Sequence changes in a minibinder against TsaE

The starting design was a helical minibinder of 94 residues that lay with its first two helices against the tRNA threonylcarbamoyladenosine biosynthesis protein TsaE from Bacteroidota. All structures and binding effects described here were predicted by computation, and none was measured.

Target sequence: MVTVSIDQLSSFAQAFWRQAGDAKVFLFNGEMGAGKTTLIEALCAAKGVKERMGSPTFSIINQYSYAENGEEKMIYHIDLYRLKDEEEIIQAGVEDCVYSGNICFVEWPQKAPDLFDDAAVKVFIEAVGETERRVKLLLPKQSVKEQS

Starting binder sequence: DEEKIERALRFHEILLRIYKQRFKEMLEMMKKMPSPEEAKKVQQLKQQLKRALERAIEKIKKIIERYSGDEEFKEYVEKFKELREKLKKLKKSV

Predicted starting complex, target first:
Amino acid sequence: MVTVSIDQLSSFAQAFWRQAGDAKVFLFNGEMGAGKTTLIEALCAAKGVKERMGSPTFSIINQYSYAENGEEKMIYHIDLYRLKDEEEIIQAGVEDCVYSGNICFVEWPQKAPDLFDDAAVKVFIEAVGETERRVKLLLPKQSVKEQS
Amino acid sequence: DEEKIERALRFHEILLRIYKQRFKEMLEMMKKMPSPEEAKKVQQLKQQLKRALERAIEKIKKIIERYSGDEEFKEYVEKFKELREKLKKLKKSV
């Protein structure tokens, strides 16, 4: 668990990506106003996303592009807050994004807990001051079940 | 834990219903002699639906394994087995 201030977000984002390894799906848990979207924006910027972040949109699923090793890659940013139930979430096509093989950031994942699998990284963020946030990553466990 | 298995069962029942509807929509598109662009979208939808069904079947398999042998959850396990067979049948149709 790491405490990060707003002016440290860029360096934190670099450390985040080193720690995340090959993980693609990140589930952001935190109260309204905890800084989930701000952290996601910093993570996108660290990947080199050039598109303007934070434009007003009513879209549930936002899509961004970045270049990596000469290839164009995609990031999905999904916010489930406004969706009423699991049926709306499934109808919105969230599953296709989550299992696309692209980086996928999900806010409010508890709205559809059964949609995600054990490969997802859980990210917990809480405010601990005006400009400080405590961030914890739970990485997926190795295949322990194969040893039984 | 009963709440978790009930929630998972409902989720997958909803999935089956929605995937059946997507399959029906795919069939209607195929009947109308799609343009080359529409034919590509139908093929993409077909592959997406197949992969979605495979994931659902695998998730249900893990749930059955987790609760198999637990008498308290025997009725839920049987419902998941029935649901798995319905999903497999749909996958063969796609």
């Amino acid at each position: 668990m790491v405490t990060v201030s707003i002016d440290q977000l860029s360096s934190f984002a670099q450390a985040f990506w080193r720690q995340a390894g090959d993980a693609k799906v990140f589930l952001f848990n935190g109260e309204m106003g905890a800084g989930k979207t701000t952290l996601i924006e910093a993570l996108c910027a660290a990947k080199g996303v050039k598109e303007r972040m934070g434009s007003p949109t009513f879209s549930i699923i936002n899509q961004y592009s970045y270049a990596e090793n000469g290839e164009e890659k995609m990031i999905y940013h999904i916010d489930l807050y406004r969706l009423k139930d699991e049926e709306e979430i499934i109808q919105a096509g969230v599953e296709d994004c989550v299992y696309s093989g692209n980086i996928c950031f999900v806010e409010w994942p508890q709205k559809a807990p059964d949609l995600f699998d054990d490969a997802a990284v859980k990210v917990f963020i809480e405010a601990v001051g005006e400009t400080e946030r405590r961030v914890k990553l739970l990485l997926p466990k190795q295949s322990v079940k194969e040893q039984s | 834990d009963e709440e978790k298995i009930e929630r998972a069962l409902r989720f997958h029942e909803i999935l089956l219903r929605i995937y059946k509807q997507r399959f029906k929509e795919m069939l209607e598109m195929m009947k109308k002699m799609p343009s080359p662009e529409e034919a590509k979208k139908v093929q993409q939808l077909k592959q997406q639906l197949k992969r979605a069904l495979e994931r659902a079947i695998e998730k249900i398999k893990k749930i059955i394994e987790r609760y198999s042998g637990d008498e308290e959850f025997k009725e839920y396990v049987e419902k998941f087995k029935e649901l798995r067979e319905k999903l497999k049948k749909l996958k063969k149709s796609v």

On the binder's first helix, Phe11, Ile14, Leu15 and Ile18 gathered around target Ile90. Binder Arg7, Arg17 and Arg55 formed salt bridges with target Asp114, Glu87 and Glu95, respectively, while Tyr19, Arg22 and Lys59 supplied hydrogen bonds. Each design was made from, and compared with, the best one so far, called the reference. Changed residues always belong to the binder.

Design 1 carried Arg10→Asn/Arg17→Phe/Lys59→Glu. Arg10 had no lasting contact, Arg17 paired with target Glu87, and Lys59, on the second helix, hydrogen-bonded to target Tyr99 and the backbone of Asp114 and Leu115. The predicted hold on the target was far looser, and no reliable binding mode emerged. Glutamate cannot donate lysine's hydrogen bonds and was probably repelled by this acidic surface, although the other changes may have contributed.

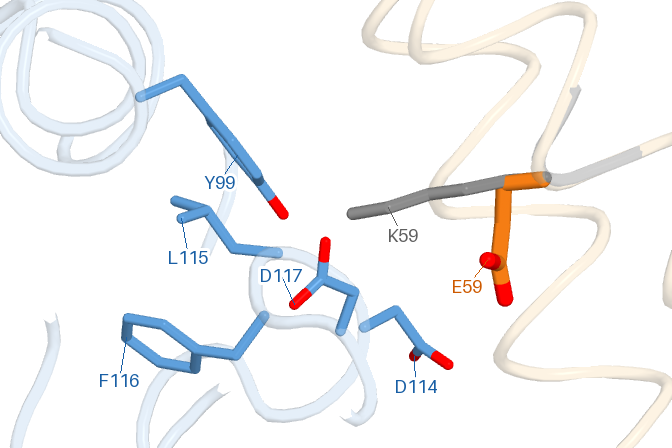
Lys59→Glu overlaid on the reference pose near target Tyr99 and Asp114 to Asp117, with the old side chain gray, the new one orange and target residues blue. Throughout, dashed lines are the polar contacts of just the one model drawn; some don't hold up in repeat predictions, and the text doesn't count them.

Design 2 introduced Ile14→Leu/Leu15→Tyr/Arg22→Gln/Arg55→Lys. Ile14 rested on target Glu87 and Ile90, Leu15 touched Ile90, and Arg22 hydrogen-bonded to the Ile90 backbone. Arg55 lay against target Tyr99 and paired with Glu95. These changes were expected to lower affinity sharply, and the binder could not be placed with certainty. Tyrosine may have crowded Ile90, or the shorter replacements for the arginines may have fallen short of their partners.

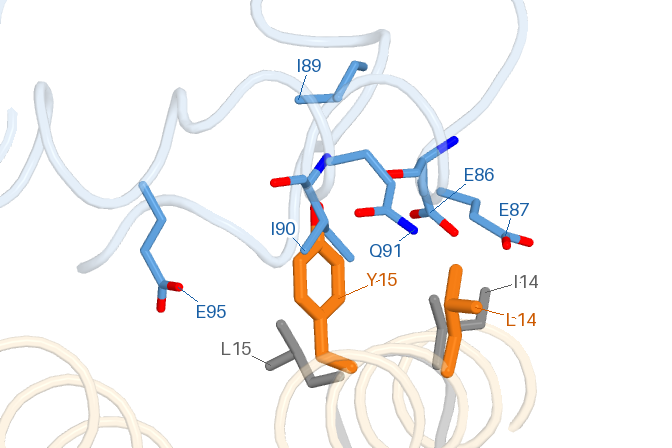
Ile14→Leu/Leu15→Tyr overlaid on the reference pose near target Glu87, Ile90 and Glu95.

Design 3 combined Phe11→Tyr/Arg17→His/Tyr19→Asp/Lys59→Met. Phe11 sat among target Glu86, Ile90, Asp114 and Leu115, and Tyr19 hydrogen-bonded to target Glu95; Arg17 and Lys59 made the polar contacts described above. Introduced into the reference, the set produced a large predicted loss in binding, with no dependable arrangement of the complex. Plausibly, aspartate brought a like charge toward Glu95, and methionine could not replace lysine's hydrogen bonds.

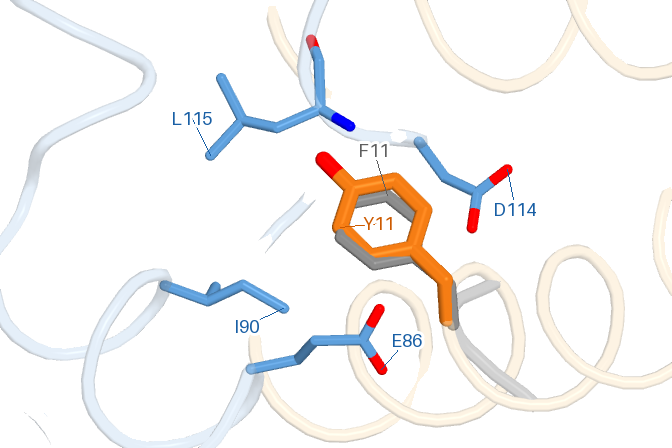
Phe11→Tyr overlaid on the reference pose among target Glu86, Ile90, Asp114 and Leu115.

Design 4, Phe11→Met/Arg17→Ile/Arg55→Ala, replaced the ring beside target Ile90 and Leu115 and the arginines paired with target Glu87 and Glu95. The computed effect on binding was strongly negative, and the binder's position was unresolved. Giving up these salt bridges together with a rigid aromatic surface probably removed too much at once. The starting design remained the reference.

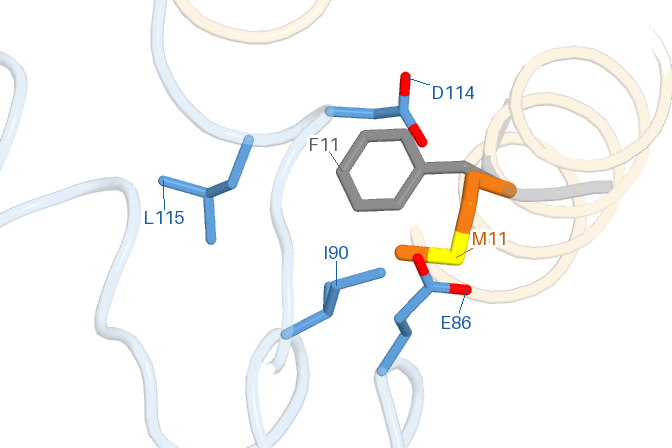
Phe11→Met overlaid on the reference pose among target Glu86, Ile90, Asp114 and Leu115.

Design 5 made the changes Glu6→Lys/Glu37→Val/Arg66→Glu/Ser68→Lys, in the first two helices and a loop, at positions with no persistent target contact. The binder was predicted to bind about as well as before. The new residues also stayed clear of the target, which probably explains why even charge reversals were tolerated. The changes were not kept.

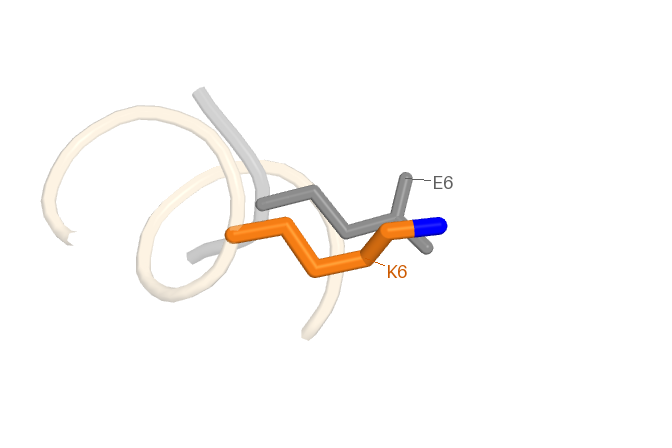
Glu6→Lys, with no target residue near enough to be drawn.

Design 6 carried Ile14→Leu/Met33→Pro. Ile14 lay against target Glu87 and Ile90, whereas Met33 was in a loop off the interface. In this variant the modelled bond with the target was stronger than in the reference. Leu14 kept those contacts and also reached target Glu86, although binder Ile18 lost touch with Gln91. Leucine's different branching may have fitted the surface better, or proline may have stiffened the loop; the two effects were not separated. This design became the reference.

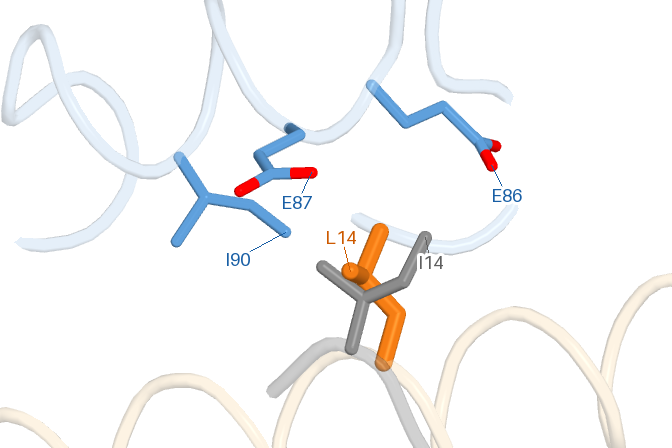
Ile14→Leu beside target Glu86, Glu87 and Ile90.

Design 7 introduced Leu45→Lys/Gln48→Leu/Leu53→Ile/Ser93→Glu, the first three on the second helix and the fourth on the third. Only Gln48 approached the target, grazing Asp96. The predicted hold on the target was tighter. Leu48 likewise only brushed Asp96, the other new residues made no lasting contact, and binder Ile18 regained target Gln91. These small differences did not clearly explain the gain. All four changes were carried into the new reference.

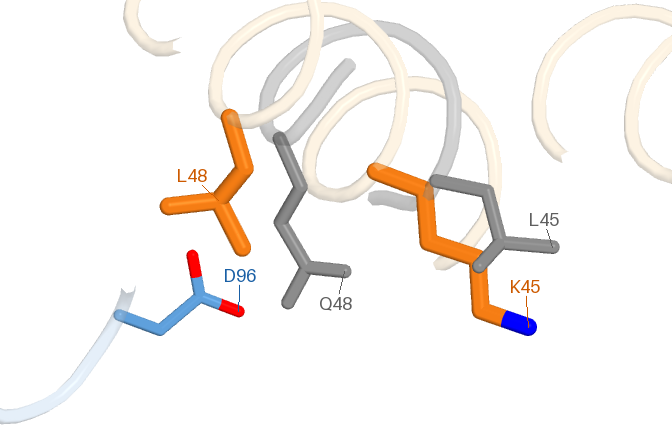
Gln48→Leu/Leu45→Lys near target Asp96.

Design 8 was Lys59→Ser/Lys62→Leu. In the reference, Lys59 kept its hydrogen bonds and also lay against target Asp117, while Lys62 was only just in reach of target Asp118. The pair was expected to reduce affinity greatly, and no credible docking was found. Serine was probably too short to span the gap to Tyr99 and the target backbone, and both changes removed positive charge near aspartates. Because Lys62 touched so little, Lys59 was the likelier source of the loss.

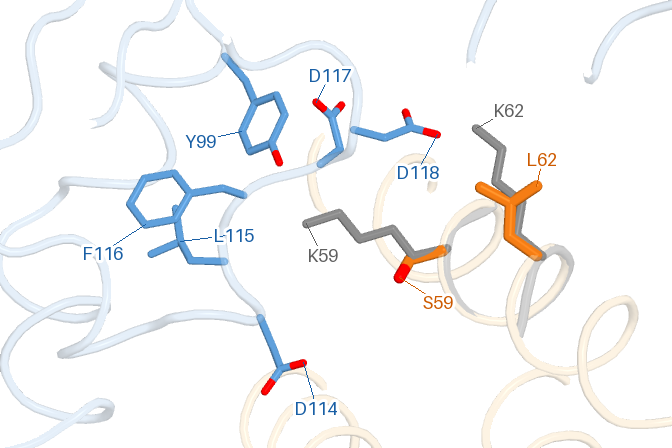
Lys59→Ser/Lys62→Leu overlaid on the reference pose near target Tyr99 and Asp114 to Asp118.

Design 9 combined Arg22→Phe/Phe23→Leu/Met29→Gln/Lys62→Arg. Arg22 bonded to the backbone of target Ile90, Lys62 skimmed target Asp118, and the other two residues had no regular partner. The set produced a predicted loss in binding. The binder settled in a different pose, with Phe22 against target Phe58 and Arg62 paired with target Glu72. A phenyl ring cannot donate the hydrogen bond that arginine did, which may have released the binder from its original site.

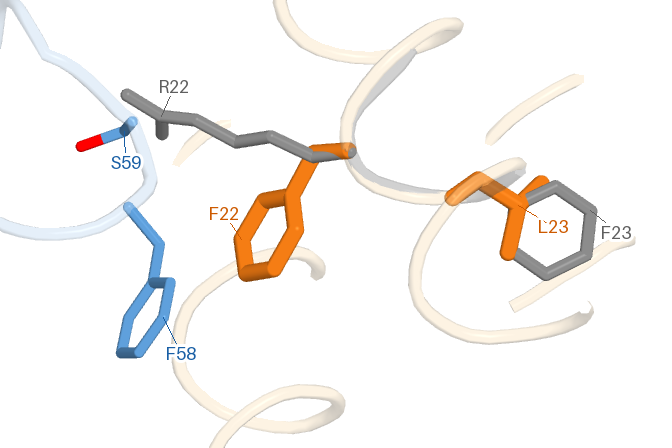
Arg22→Phe/Phe23→Leu near target Phe58 and Ser59, with the earlier binder overlaid on this design's pose.

Design 10, Phe11→Trp/Arg17→Val/Lys59→Glu, altered the ring beside target Ile90, the salt bridge to Glu87 and the hydrogen bonds to Tyr99 and the nearby backbone. Its computed effect on binding was strongly negative, leaving no trustworthy placement. As in design 1, glutamate at position 59 probably clashed in charge with the target. Tryptophan may also have been too bulky, but it was not examined alone.

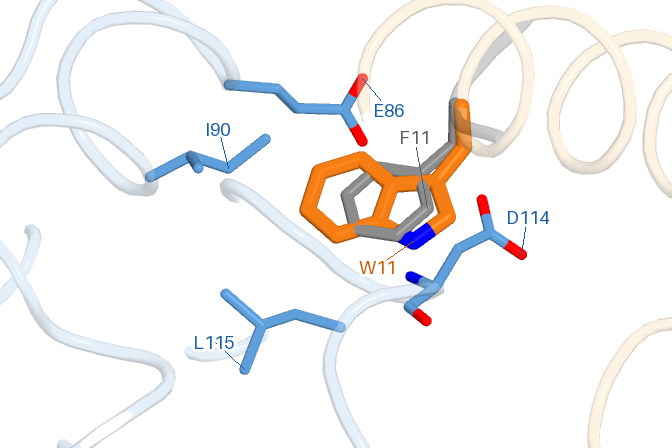
Phe11→Trp overlaid on the reference pose among target Glu86, Ile90, Asp114 and Leu115.

Design 11 made the changes Arg7→Lys/Ala8→Met/Arg17→Gln/Ile18→Val along the first helix. Arg7 lay on target Pro113 and paired with Asp114, which Ala8 grazed. Arg17 paired with target Glu87, and Ile18 covered Ile90 and Gln91. The binder was predicted to bind far worse, and its orientation was uncertain. Valine may have left a gap over Ile90, while lysine and methionine may have disturbed the fit around Asp114.

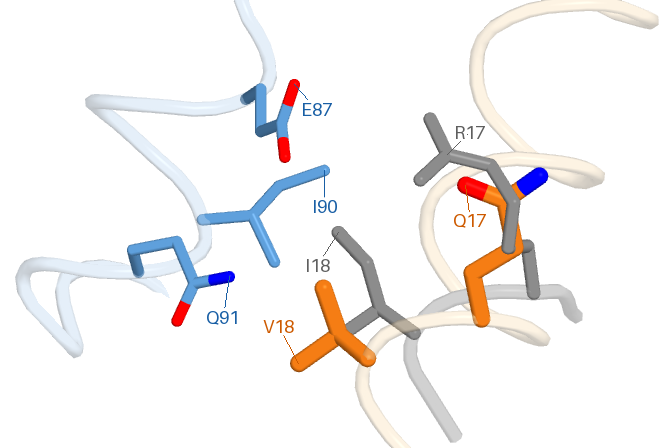
Ile18→Val/Arg17→Gln beside target Glu87, Ile90 and Gln91.

Design 12 carried Ile18→Gln/Ala52→Phe/Lys59→Tyr. Ile18 rested on target Ile90 and Gln91, Ala52 lightly touched target Glu95, and Lys59 bridged Tyr99 and the target backbone. The modelled bond with the target was much weaker than in the reference, with no well-defined complex. Glutamine made a nonpolar contact polar, phenylalanine added bulk close to the target, and tyrosine lacked lysine's charge; any of these could have been responsible.

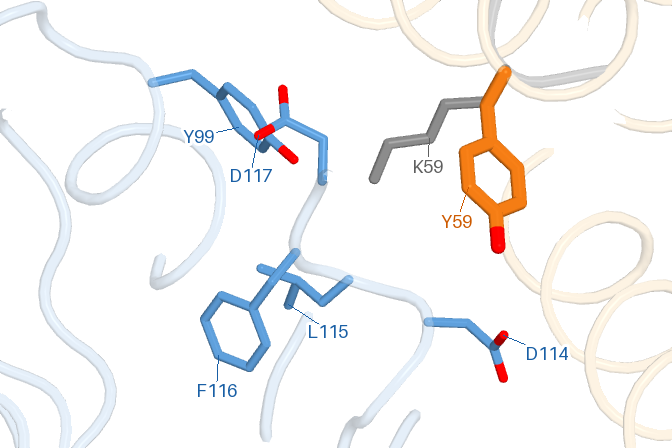
Lys59→Tyr overlaid on the reference pose near target Tyr99 and Asp114 to Asp117.

Design 13 was Leu14→Val/Arg22→Leu. Leu14 spanned target Glu86, Glu87 and Ile90, and Arg22 bonded to the Ile90 backbone. The predicted hold on the target was far looser. The binder adopted another pose, with Val14 on target Glu88 and Leu22 on target Phe58 and Arg82. As in design 9, a nonpolar residue at position 22 ended up beside Phe58, suggesting that arginine helped to specify the site, although the smaller valine may have shared the responsibility.

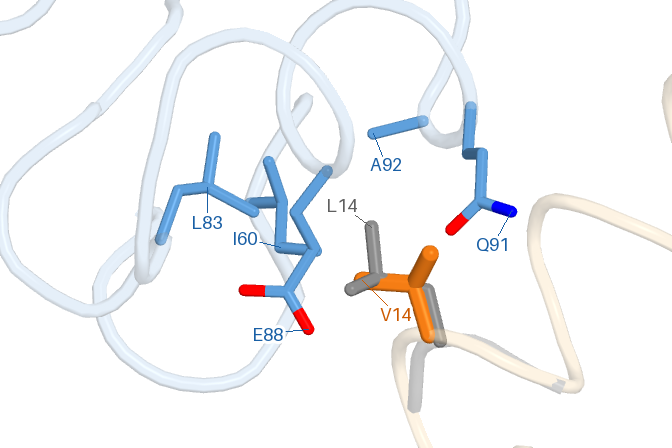
Leu14→Val near target Leu83, Glu88 and Gln91, with the earlier binder overlaid on this design's pose.

Design 14 introduced Ala8→Tyr/Ile18→Leu/Tyr19→His/Lys59→Val. Ala8 sat just beside target Asp114, Ile18 lay on Ile90 and Gln91, and Tyr19 and Lys59 donated hydrogen bonds to Glu95 and the Tyr99 region, respectively. These changes were expected to lower affinity severely, and no binding mode could be assigned reliably. Valine could not reproduce lysine's bonds, histidine may not have reached Glu95, and tyrosine may have crowded Asp114.

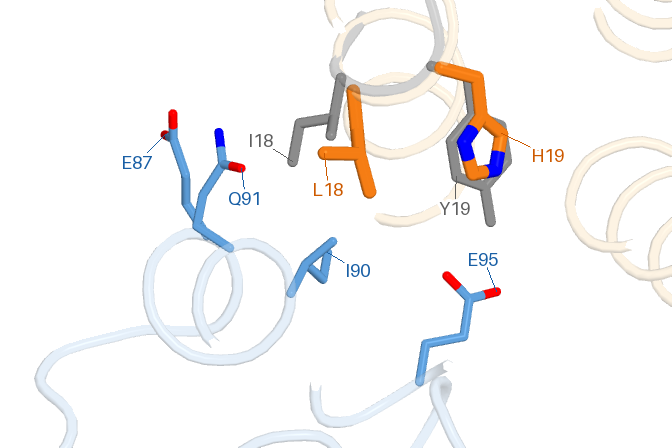
Ile18→Leu/Tyr19→His overlaid on the reference pose near target Ile90, Gln91 and Glu95.

Design 15 combined Phe11→Tyr/Leu14→Ile/Arg17→His/Ile18→Tyr, changing three residues around target Ile90 and the arginine paired with target Glu87. The set produced essentially no net change in predicted binding. Tyr11 and Tyr18 kept their predecessors' contacts, Ile14 no longer reached Glu86, and His17 made no lasting contact. Binder Arg22 exchanged its backbone hydrogen bond for a salt bridge with target Asp96. The Glu87 salt bridge thus appeared dispensable here, perhaps because Ile90 stayed covered and the new pairing compensated. Design 7 remained the reference.

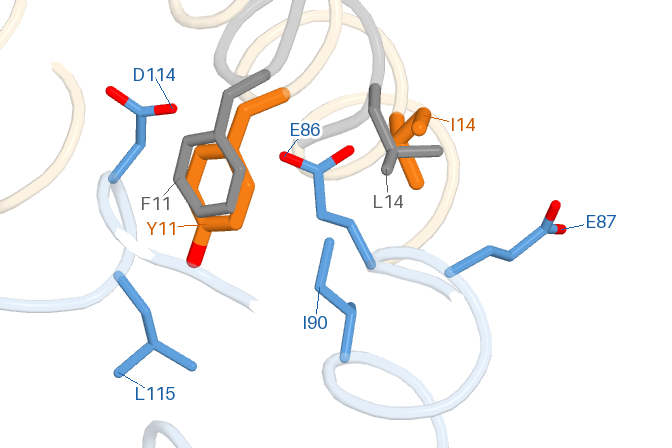
Phe11→Tyr/Leu14→Ile beside target Glu86, Glu87, Ile90, Asp114 and Leu115.

Design 16 carried Phe11→Tyr/Leu15→Ala/Ile60→Thr. Phe11 sat among target Glu86, Ile90, Asp114 and Leu115, Leu15 lay on Ile90, and Ile60, on the second helix, had no regular target contact. The computed effect on binding was positive. Tyr11 retained the ring's contacts, Ala15 only grazed Ile90, and Thr60 stayed off the interface. Tyrosine's hydroxyl may have suited the acidic surroundings, and alanine may have let the helix settle more comfortably, but the contacts did not establish a cause. All three changes were kept.

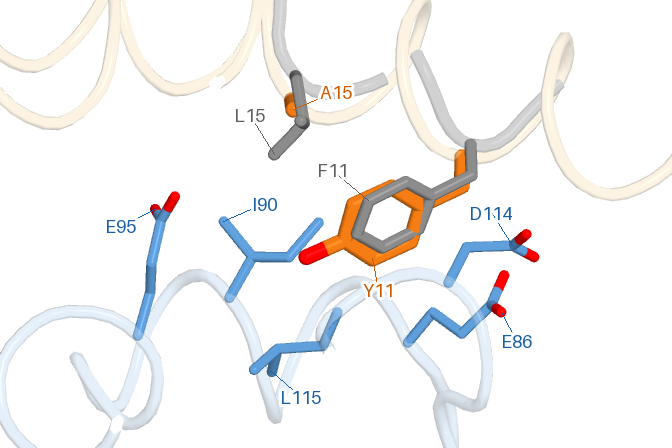
Phe11→Tyr/Leu15→Ala near target Glu86, Ile90, Glu95, Asp114 and Leu115.

Design 16, which also contained the changes from designs 6 and 7, was the best overall. It was predicted to bind far better than the starting design, through a well-defined interface. In this complex, binder Leu48 rested against target Asp96, Arg55 paired with both Glu95 and Asp96, and Ile18 also reached Glu87.

Final binder sequence: DEEKIERALRYHELALRIYKQRFKEMLEMMKKPPSPEEAKKVQQKKQLLKRAIERAIEKTKKIIERYSGDEEFKEYVEKFKELREKLKKLKKEV

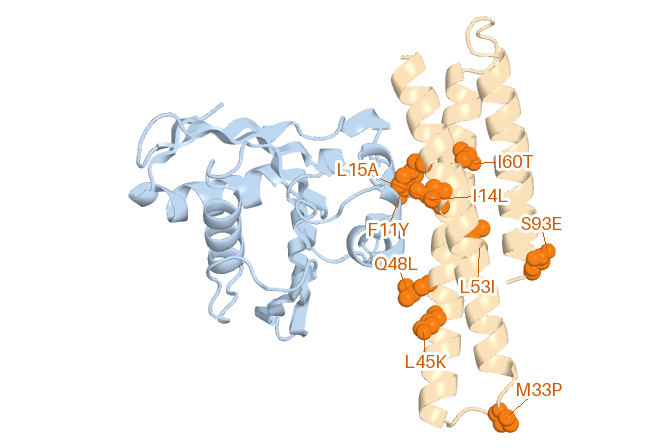
The final complex, with the target pale blue, the binder pale orange and side chains that differ from the start as orange spheres.

Overall, the predictions favored a binder that covered target Ile90 with nonpolar side chains and met the surrounding acidic surface with positive charges and hydrogen-bond donors. The favored cover was an aromatic ring at binder position 11, leucine at 14 and isoleucine at 18. Tyrosine was accommodated at 11 and 18, and alanine sufficed at 15. Around this patch, the best design used Arg7 for target Asp114, Tyr19 and Arg55 for Glu95, Arg22 for the Ile90 backbone, and Lys59 for Tyr99 and the backbone of Asp114 and Leu115. Arg17, facing Glu87, proved replaceable in one setting.

The predictions disfavored acidic residues at binder positions 19 and 59, nonpolar residues at 22, and stripping several polar contacts at once. Every design that replaced Lys59, Arg55, Arg22 or Tyr19 fared worse. Because each also carried other changes, these residues are best regarded as probable anchors, to be kept while the packing around Ile90 and the periphery are adjusted.